# Mutating a minibinder against a DUF1858 domain-containing protein

The target was a DUF1858 domain-containing protein.

Target sequence: MKIQKTMTIGEIVRTYPQSPEILMRFGMGCVGCPSAQAETLEEAAMVHGINLEDLLQELNKAVE

Starting minibinder: SNAGVRAFEELFGAEIKELRIEGDNIYVEMDTGELYIFSYDVERVKEMAEEEIEFYKKRQALRGEPVDEKEIEFLKRFFKIAVEIARELNQ

Predicted structure:
Amino acid sequence: MKIQKTMTIGEIVRTYPQSPEILMRFGMGCVGCPSAQAETLEEAAMVHGINLEDLLQELNKAVE
Amino acid sequence: SNAGVRAFEELFGAEIKELRIEGDNIYVEMDTGELYIFSYDVERVKEMAEEEIEFYKKRQALRGEPVDEKEIEFLKRFFKIAVEIARELNQ
């Protein structure tokens, strides 16, 4: 998988142009603000109440 | 250059490489490679400010780290500038 749970939101959005829309659809209100960019995907899922496995699946489906 | 754009560059100590609107969002790419994204809708940016402060607090609790009031003030400053940029782009 190209996108892994240990990557930060900042890394993901800089690397994969499709990712901001997907992250926002899963309930992240701000994916490009300073606070959000420092979160790992795993932390973001916990903080925002998102199912990590579903989010990983959708992100990797979009970028592969 | 607009006052919001200059304030944004001052906040981060870097220059904006590209400022664009894509879909419902403003994308601010810095010359450092950092990418900042916020809503084109001014009222939504204001809502994002409140939400992000609460998420910051939740992340600090998750990490077992204290809330730093300087970080909250930084976030408030960021979103004040983001509101200004959004207003300038909506005129």

Nothing here was measured: the structures and the effects on binding are computed predictions, best taken as plausible guesses.

## F78L

The starting design served as the first template, the best design so far against which a mutant was judged. Its Phe78, in helix 3, rested against the target's Cys33 and Pro34. With leucine there, predicted binding was essentially unchanged. Leu78 only grazed Cys33, while binder Ile37 gained a backbone hydrogen bond to target Val31, which may have offset the lost packing. The template stayed as it was.

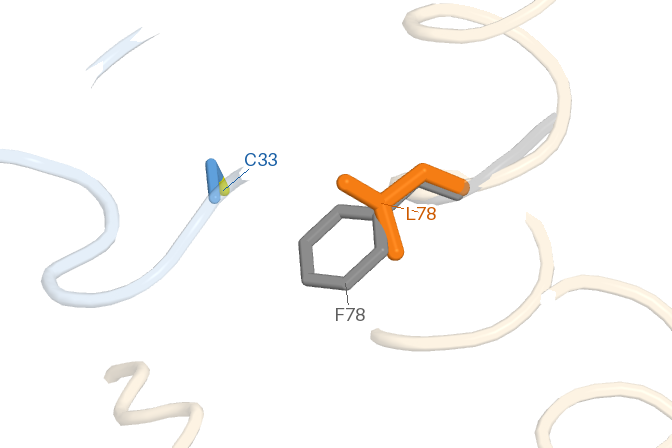
F78L beside target Cys33, with the old binder laid onto the new pose, the old side chain gray, the new one orange and the target blue. Throughout, dashed lines are the polar contacts of just the one model drawn; only those that persist from model to model count as bonds in the text.

## L35M

Leu35, on the binder's strand 3, lay against target Arg14 and hydrogen-bonded through its backbone to Gln37. Methionine made neither a better nor a poorer predicted binder and was not kept. It preserved the hydrogen bond and leaned on target Val13 instead, so one sizeable hydrophobic side chain apparently stood in for another.

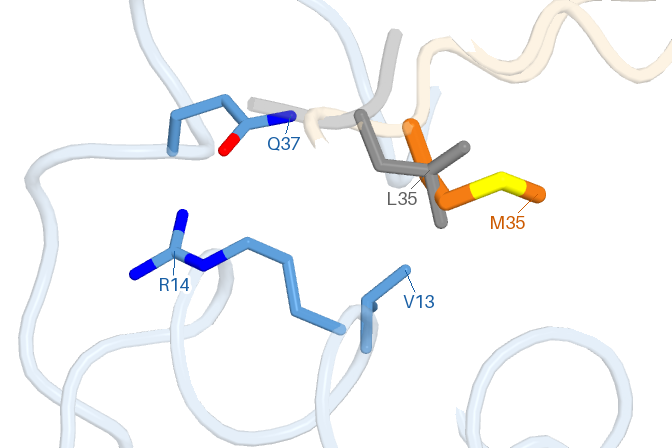
L35M with target Val13, Arg14 and Gln37.

## I37E and R59N

Binder Ile37, on strand 3, touched target Pro20 and Gly32 and paired backbone to backbone with the glycine. Arg59, in helix 2, hydrogen-bonded to the backbone of target Ser35 and formed a salt bridge with Glu39. Computed binding went down sharply, and the pair was dropped. The mutant could not be placed reliably on the target. A charge at a nonpolar contact is a plausible cause, though the loss of the arginine may have contributed.

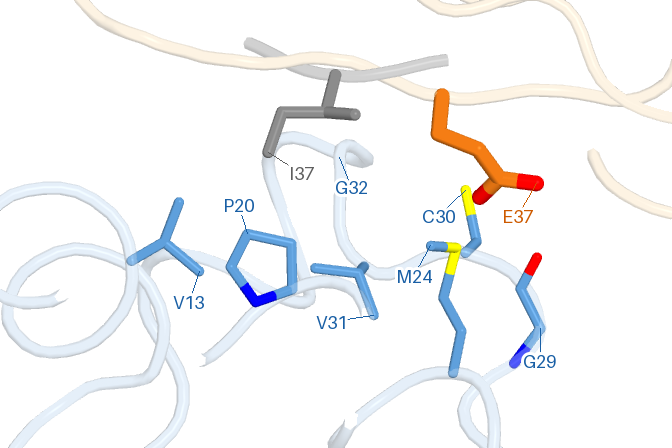
I37E among target Val13, Pro20, Met24 and Gly29 through Gly32.

## L62M and F78Y

Leu62, in the binder's helix 2, sat against target Glu43 and Met46, and Phe78 covered target Cys33 and Pro34. Predicted binding held level, so the template remained. Methionine and tyrosine each kept the partners of the residue they replaced, as might be expected when a flexible nonpolar chain and an aromatic ring are both preserved.

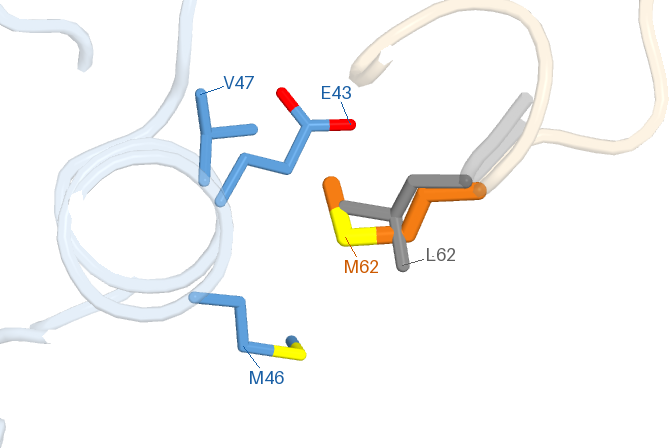
L62M near target Glu43, Met46 and Val47.

## L35I and R59Y

This mutant altered binder Leu35, which met target Arg14 and Gln37, and Arg59, which held target Ser35 and Glu39. It was a poorer predicted binder and was set aside. Ile35 made only glancing contacts, and Tyr59 lay across target Glu39, Glu43 and Val47 without the arginine's polar bonds. Binder Arg63 also lost its salt bridge to Glu43. Either the differently branched isoleucine or the bulky ring could have spoiled the fit.

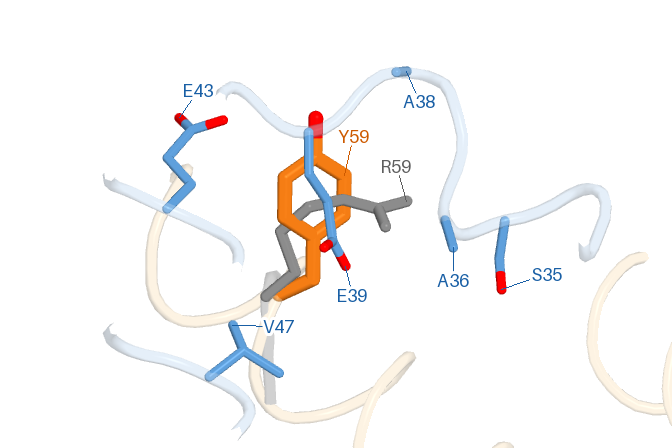
R59Y with target Ser35, Glu39, Glu43 and Val47.

## F74Y

Phe74, in the binder's helix 3, leaned on target Pro34. Adding a hydroxyl left predicted binding about where it was, and the mutation was not adopted. Tyr74 met the same proline, which suggests that the ring supplied the contact and the hydroxyl added little.

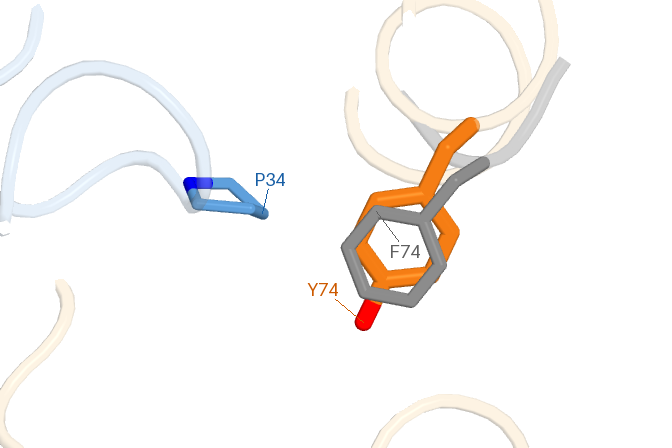
F74Y next to target Pro34.

## R59L and R63S

Both arginines lay in the binder's helix 2. Arg59 engaged target Ser35 and Glu39, while Arg63 hydrogen-bonded to the backbone of target Ala38 and paired with Glu43. Predicted binding was reduced, and the template stood. Leu59 found target Glu43 and Val47, but Ser63 made no lasting contact. Removing both positive charges from an acidic patch probably cost more than the leucine's packing returned.

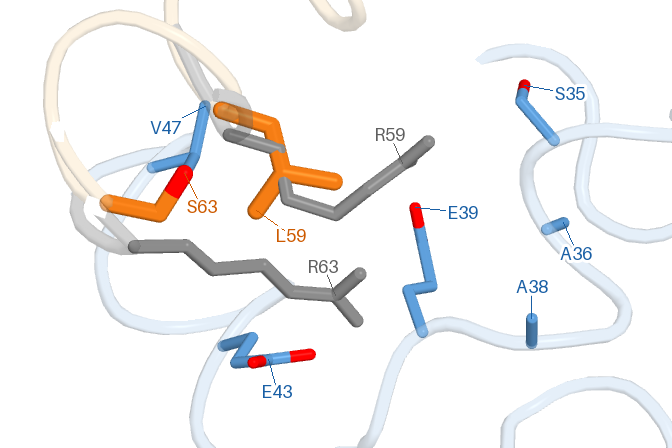
R59L and R63S facing target Ser35, Ala38, Glu39, Glu43 and Val47.

## R59N and L62M

Binder Arg59, the partner of target Ser35 and Glu39, was changed along with Leu62, which touched target Glu43 and Met46. The result was weaker predicted binding, and neither mutation was kept. Asn59 still reached Glu39 but made no salt bridge or hydrogen bond, and Met62 extended to target Val47. Since L62M had been tolerated in another pairing, the short, neutral asparagine was the likelier cause, although it was not tested alone.

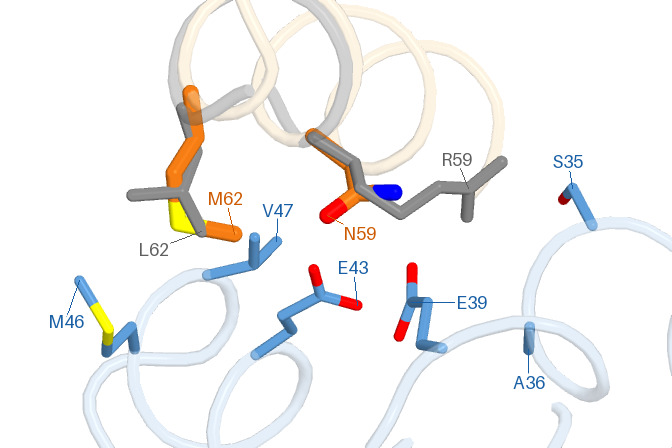
R59N and L62M with target Ser35, Glu39, Glu43, Met46 and Val47.

## K58R and L75I

On the binder, Lys58 in helix 2 lay along target Val47, and Leu75 in helix 3 touched target Ser35. Computed binding hardly moved, leaving the template in place. Arg58 added a hydrogen bond to the Val47 backbone, whereas Ile75 nearly lost touch with the serine. These effects may have cancelled, or both may simply have been small.

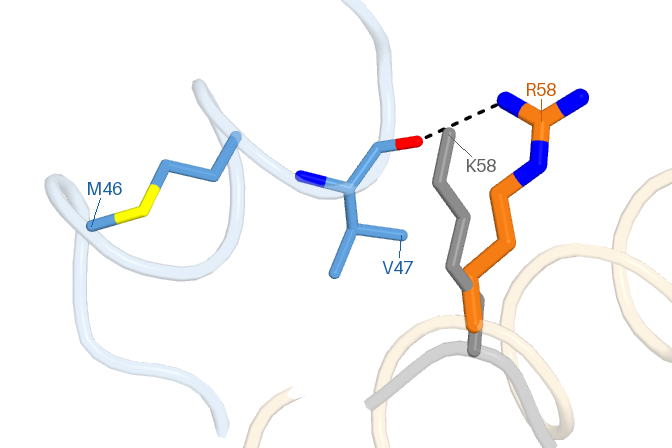
K58R beside target Met46 and Val47.

## E52A and F78Y

Glu52, in the binder's helix 2, pressed against target Cys30 and Cys33, and Phe78 met target Cys33 and Pro34. Predicted binding was greatly improved, and this mutant became the template.

Ala52 only brushed the cysteines, Tyr78 kept the old ring's partners, and binder Arg59 lost its salt bridge to target Glu39, so added contacts did not explain the gain. Holding a carboxylate against a largely nonpolar loop costs it favorable interactions with water, and alanine may have relieved that penalty. F78Y had made no difference alongside L62M, but E52A was never tried alone, so the credit belonged to the pair.

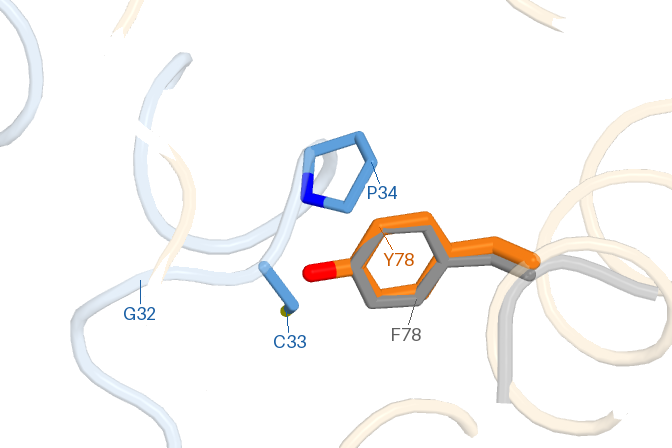
F78Y with target Gly32, Cys33 and Pro34.

## L35A

In the new template, binder Leu35 rested on target Val13 and still made its backbone hydrogen bond to Gln37. Trimming it to alanine gave a much poorer predicted binder, which was discarded. The hydrogen bond survived, but the Val13 contact disappeared. Given that methionine had been tolerated, the position seemed to need a nonpolar side chain long enough to reach the target helix.

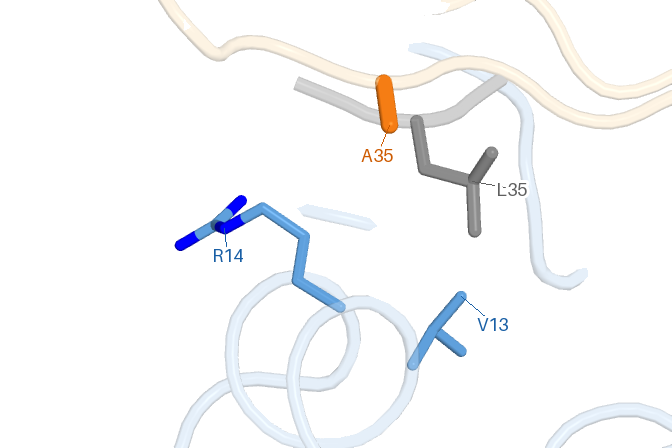
L35A opposite target Val13 and Arg14.

## E71F

Glu71, in the binder's helix 3, had no consistent contact with the target. With phenylalanine in its place, computed binding went up, and the mutation joined the template. The ring settled on target Pro34 and Ser35, binder Leu75 now reached Pro34 too, and binder Leu35 regained target Arg14. The likely benefit was a wider nonpolar cover over the proline, whose ring is a good partner for aromatic side chains.

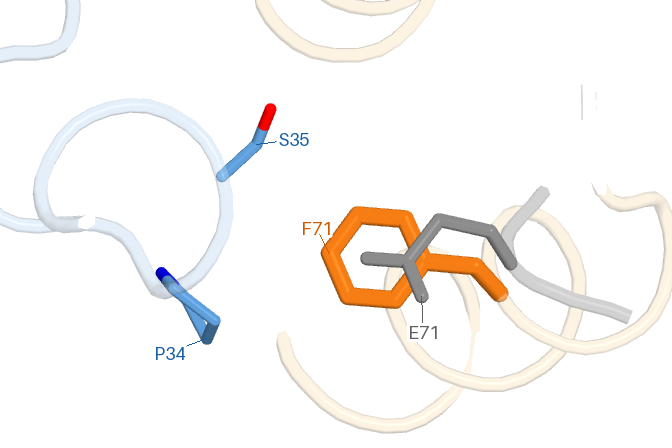
E71F with target Pro34 and Ser35.

## E51W and F79W

Binder Glu51, in helix 2, skimmed target Gly29 and Cys30, while Phe79 in helix 3 sat on target Cys30 and Cys33. Predicted binding was weaker with the tryptophans, and they were not retained. Trp51 found no stable partner on the target, and Trp79 touched the same cysteines as before. The contacts offered no clear explanation, though the larger rings may have been hard to accommodate.

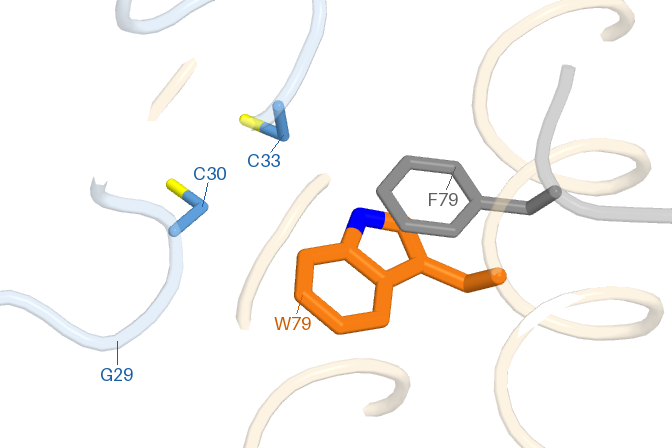
F79W near target Gly29, Cys30 and Cys33.

## K58V and F71Y

Binder Lys58 lay against target Val47, and the recently added Phe71 against target Pro34 and Ser35. This mutant was about as good a predicted binder as the template and did not replace it. Val58 kept the valine contact. Tyr71 hydrogen-bonded to the Ser35 backbone but left Pro34, apparently a roughly even trade of packing for a polar bond.

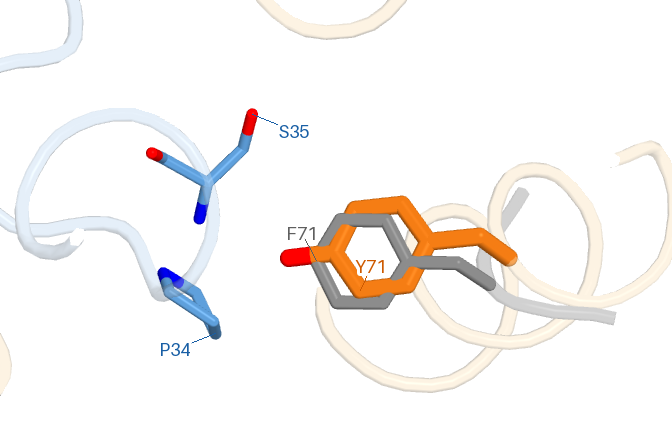
F71Y beside target Pro34 and Ser35.

## E34P and R59L

The binder's Glu34, on strand 3, formed a salt bridge with target Arg14. Its Arg59 by now hydrogen-bonded to the backbone and side chain of target Ser35 and lay against Glu39. Predicted binding was stronger, and both mutations were carried into the template.

The new proline made only light contact with target Arg14 and Gln37, and Leu59 rested along target Glu39 and Glu43. On strand 3, binder Tyr36 picked up target Cys33, and Ile37 picked up target Val13. Proline may have steadied the strand, or leucine may have suited the nonpolar stems of the glutamates, and the two effects could not be separated. Unlike the earlier R59L mutant, this one still had binder Arg63 to pair with Glu43.

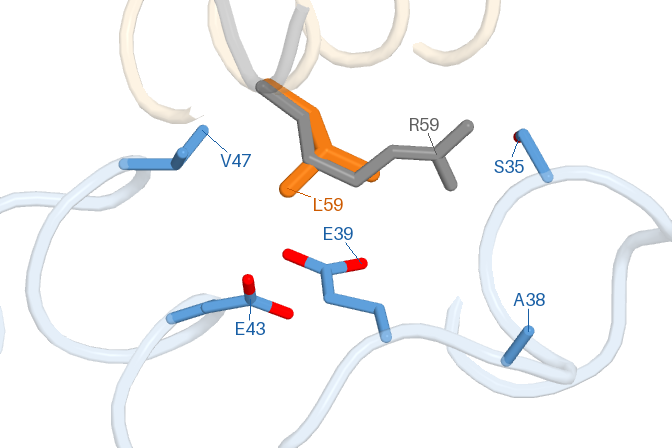
R59L with target Ser35, Ala38, Glu39, Glu43 and Val47.

## N25F and K58Y

Asn25, on the binder's strand 2, touched target Met24, and Lys58 touched target Val47. Computed binding fell steeply with aromatic residues at both sites, so the template was kept. Each ring met the same partner as its predecessor, which left the loss unexplained by contacts. Excess bulk at either position is one possibility.

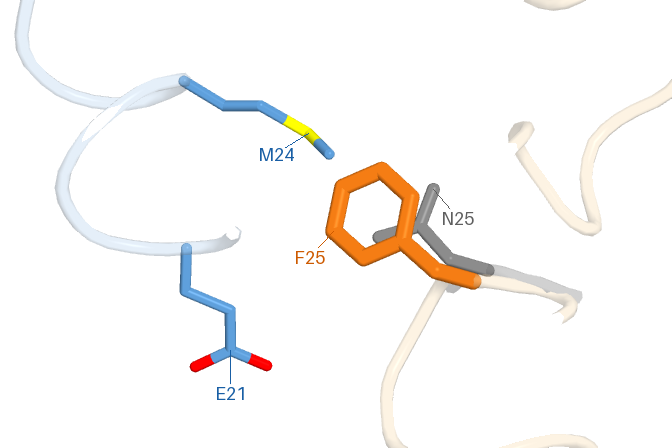
N25F near target Glu21 and Met24.

## L75T

Binder Leu75 was in contact with target Pro34 and Ser35. Predicted binding was practically unchanged by threonine, which was not taken forward. Thr75 no longer held onto the target, but binder Tyr56 came into contact with Ser35. With several rings already around the proline, the leucine was probably dispensable.

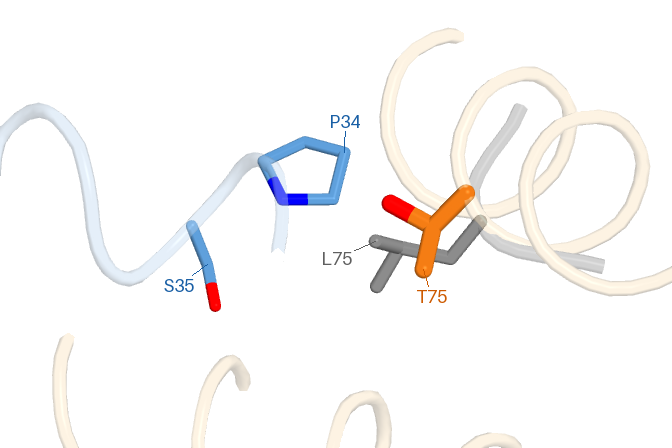
L75T with target Pro34 and Ser35.

## L62E and Y78F

Binder Leu62 lay on target Glu43 and Met46, and Tyr78 on target Cys33 and Pro34. The mutant was a far poorer predicted binder and was rejected. Glu62 kept Met46 but lost Glu43, consistent with repulsion between like charges. Phe78 had the same partners as the tyrosine, though a role for the missing hydroxyl could not be excluded. Further off, binder Tyr27 and Leu35 lost target Pro20 and Val13, respectively.

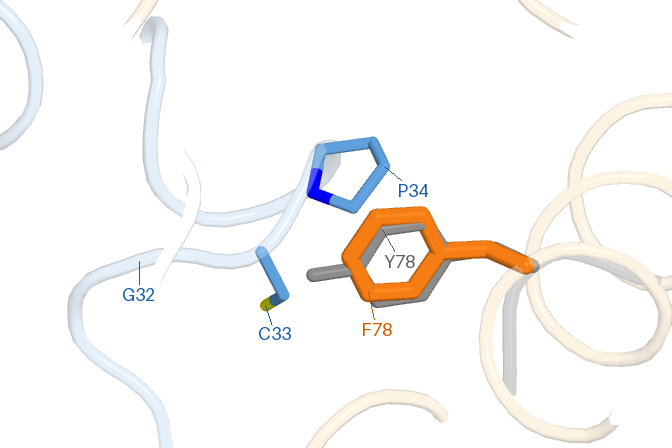
Y78F beside target Gly32, Cys33 and Pro34.

## F12Y and Y27V

Phe12, in the binder's helix 1, met target Pro34, and Tyr27, on strand 2, met target Pro20. Predicted binding was greatly reduced, and the template stayed. Tyr12 scarcely reached its proline, and Val27 made no persistent contact. Binder Tyr36 also came away from target Cys33 and Pro34, and Leu35 from target Val13. Weakened ring contacts at both prolines may have loosened the sheet's fit, but neither mutation could be singled out.

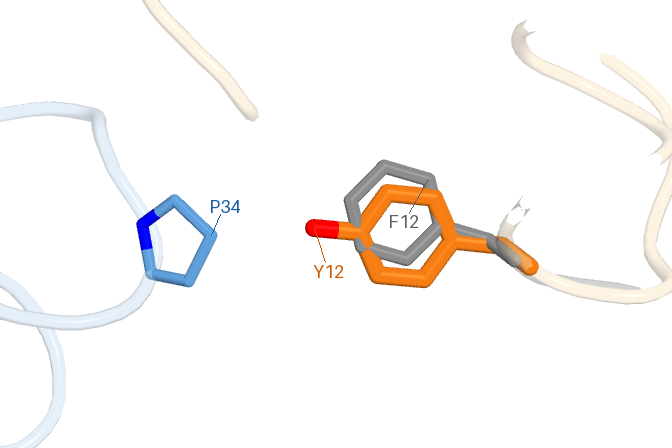
F12Y next to target Pro34.

## The final design: E34P, E52A, R59L, E71F and F78Y

The best design overall carried these five mutations. It was a far better predicted binder than the starting design, and its interface was modelled with confidence.

Final minibinder: SNAGVRAFEELFGAEIKELRIEGDNIYVEMDTGPLYIFSYDVERVKEMAEEAIEFYKKLQALRGEPVDEKFIEFLKRYFKIAVEIARELNQ

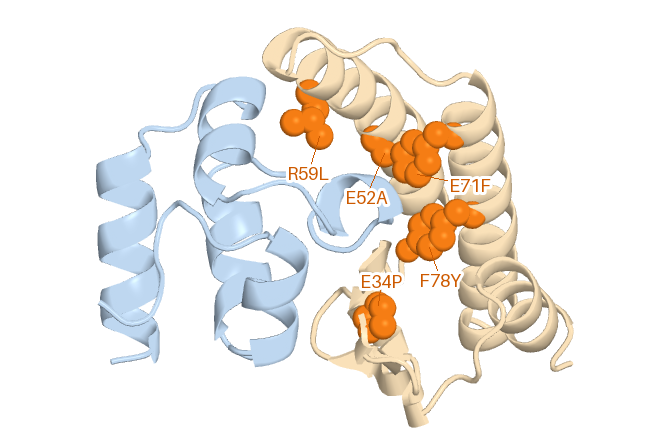
The final complex, with the target pale blue, the binder pale orange and the side chains that differ from the start as orange spheres.

## What this target wants from a binder

The predictions favored a nonpolar, largely aromatic surround for the target's stretch from Cys30 to Ser35. Binder Phe12, Tyr36, Phe71, Phe74 and Tyr78 gathered around target Pro34, while binder Met48, Ala52 and Phe79 met target Cys30. A ring at binder position 71 was the one gain traced to a single mutation. A small, uncharged residue at 52 was favored in combination with tyrosine at 78.

On the binder's sheet, the favored designs kept a long hydrophobic side chain at 35 for target Val13 and Arg14. They also kept Tyr27 and Ile37 against target Pro20, with the isoleucine's backbone bonded to target Gly32. In helix 2, the preferred arrangement had Phe55 on target Val47 and His48, a nonpolar residue at 62, and Arg63 paired with target Glu43. Leucine at 59 was favored together with proline at 34 and with Arg63 retained, whereas every other mutant that replaced Arg59 lost predicted binding.

The clearest single change to avoid was shortening binder Leu35 to alanine. The predictions also disfavored pairs of mutations that put glutamate at 37 or 62, removed the arginines at both 59 and 63, added bulky rings at 25 and 58 or at 51 and 79, or disturbed the rings at 12 and 27. New hydrogen bonds from binder positions 58 and 71 came with no net predicted gain.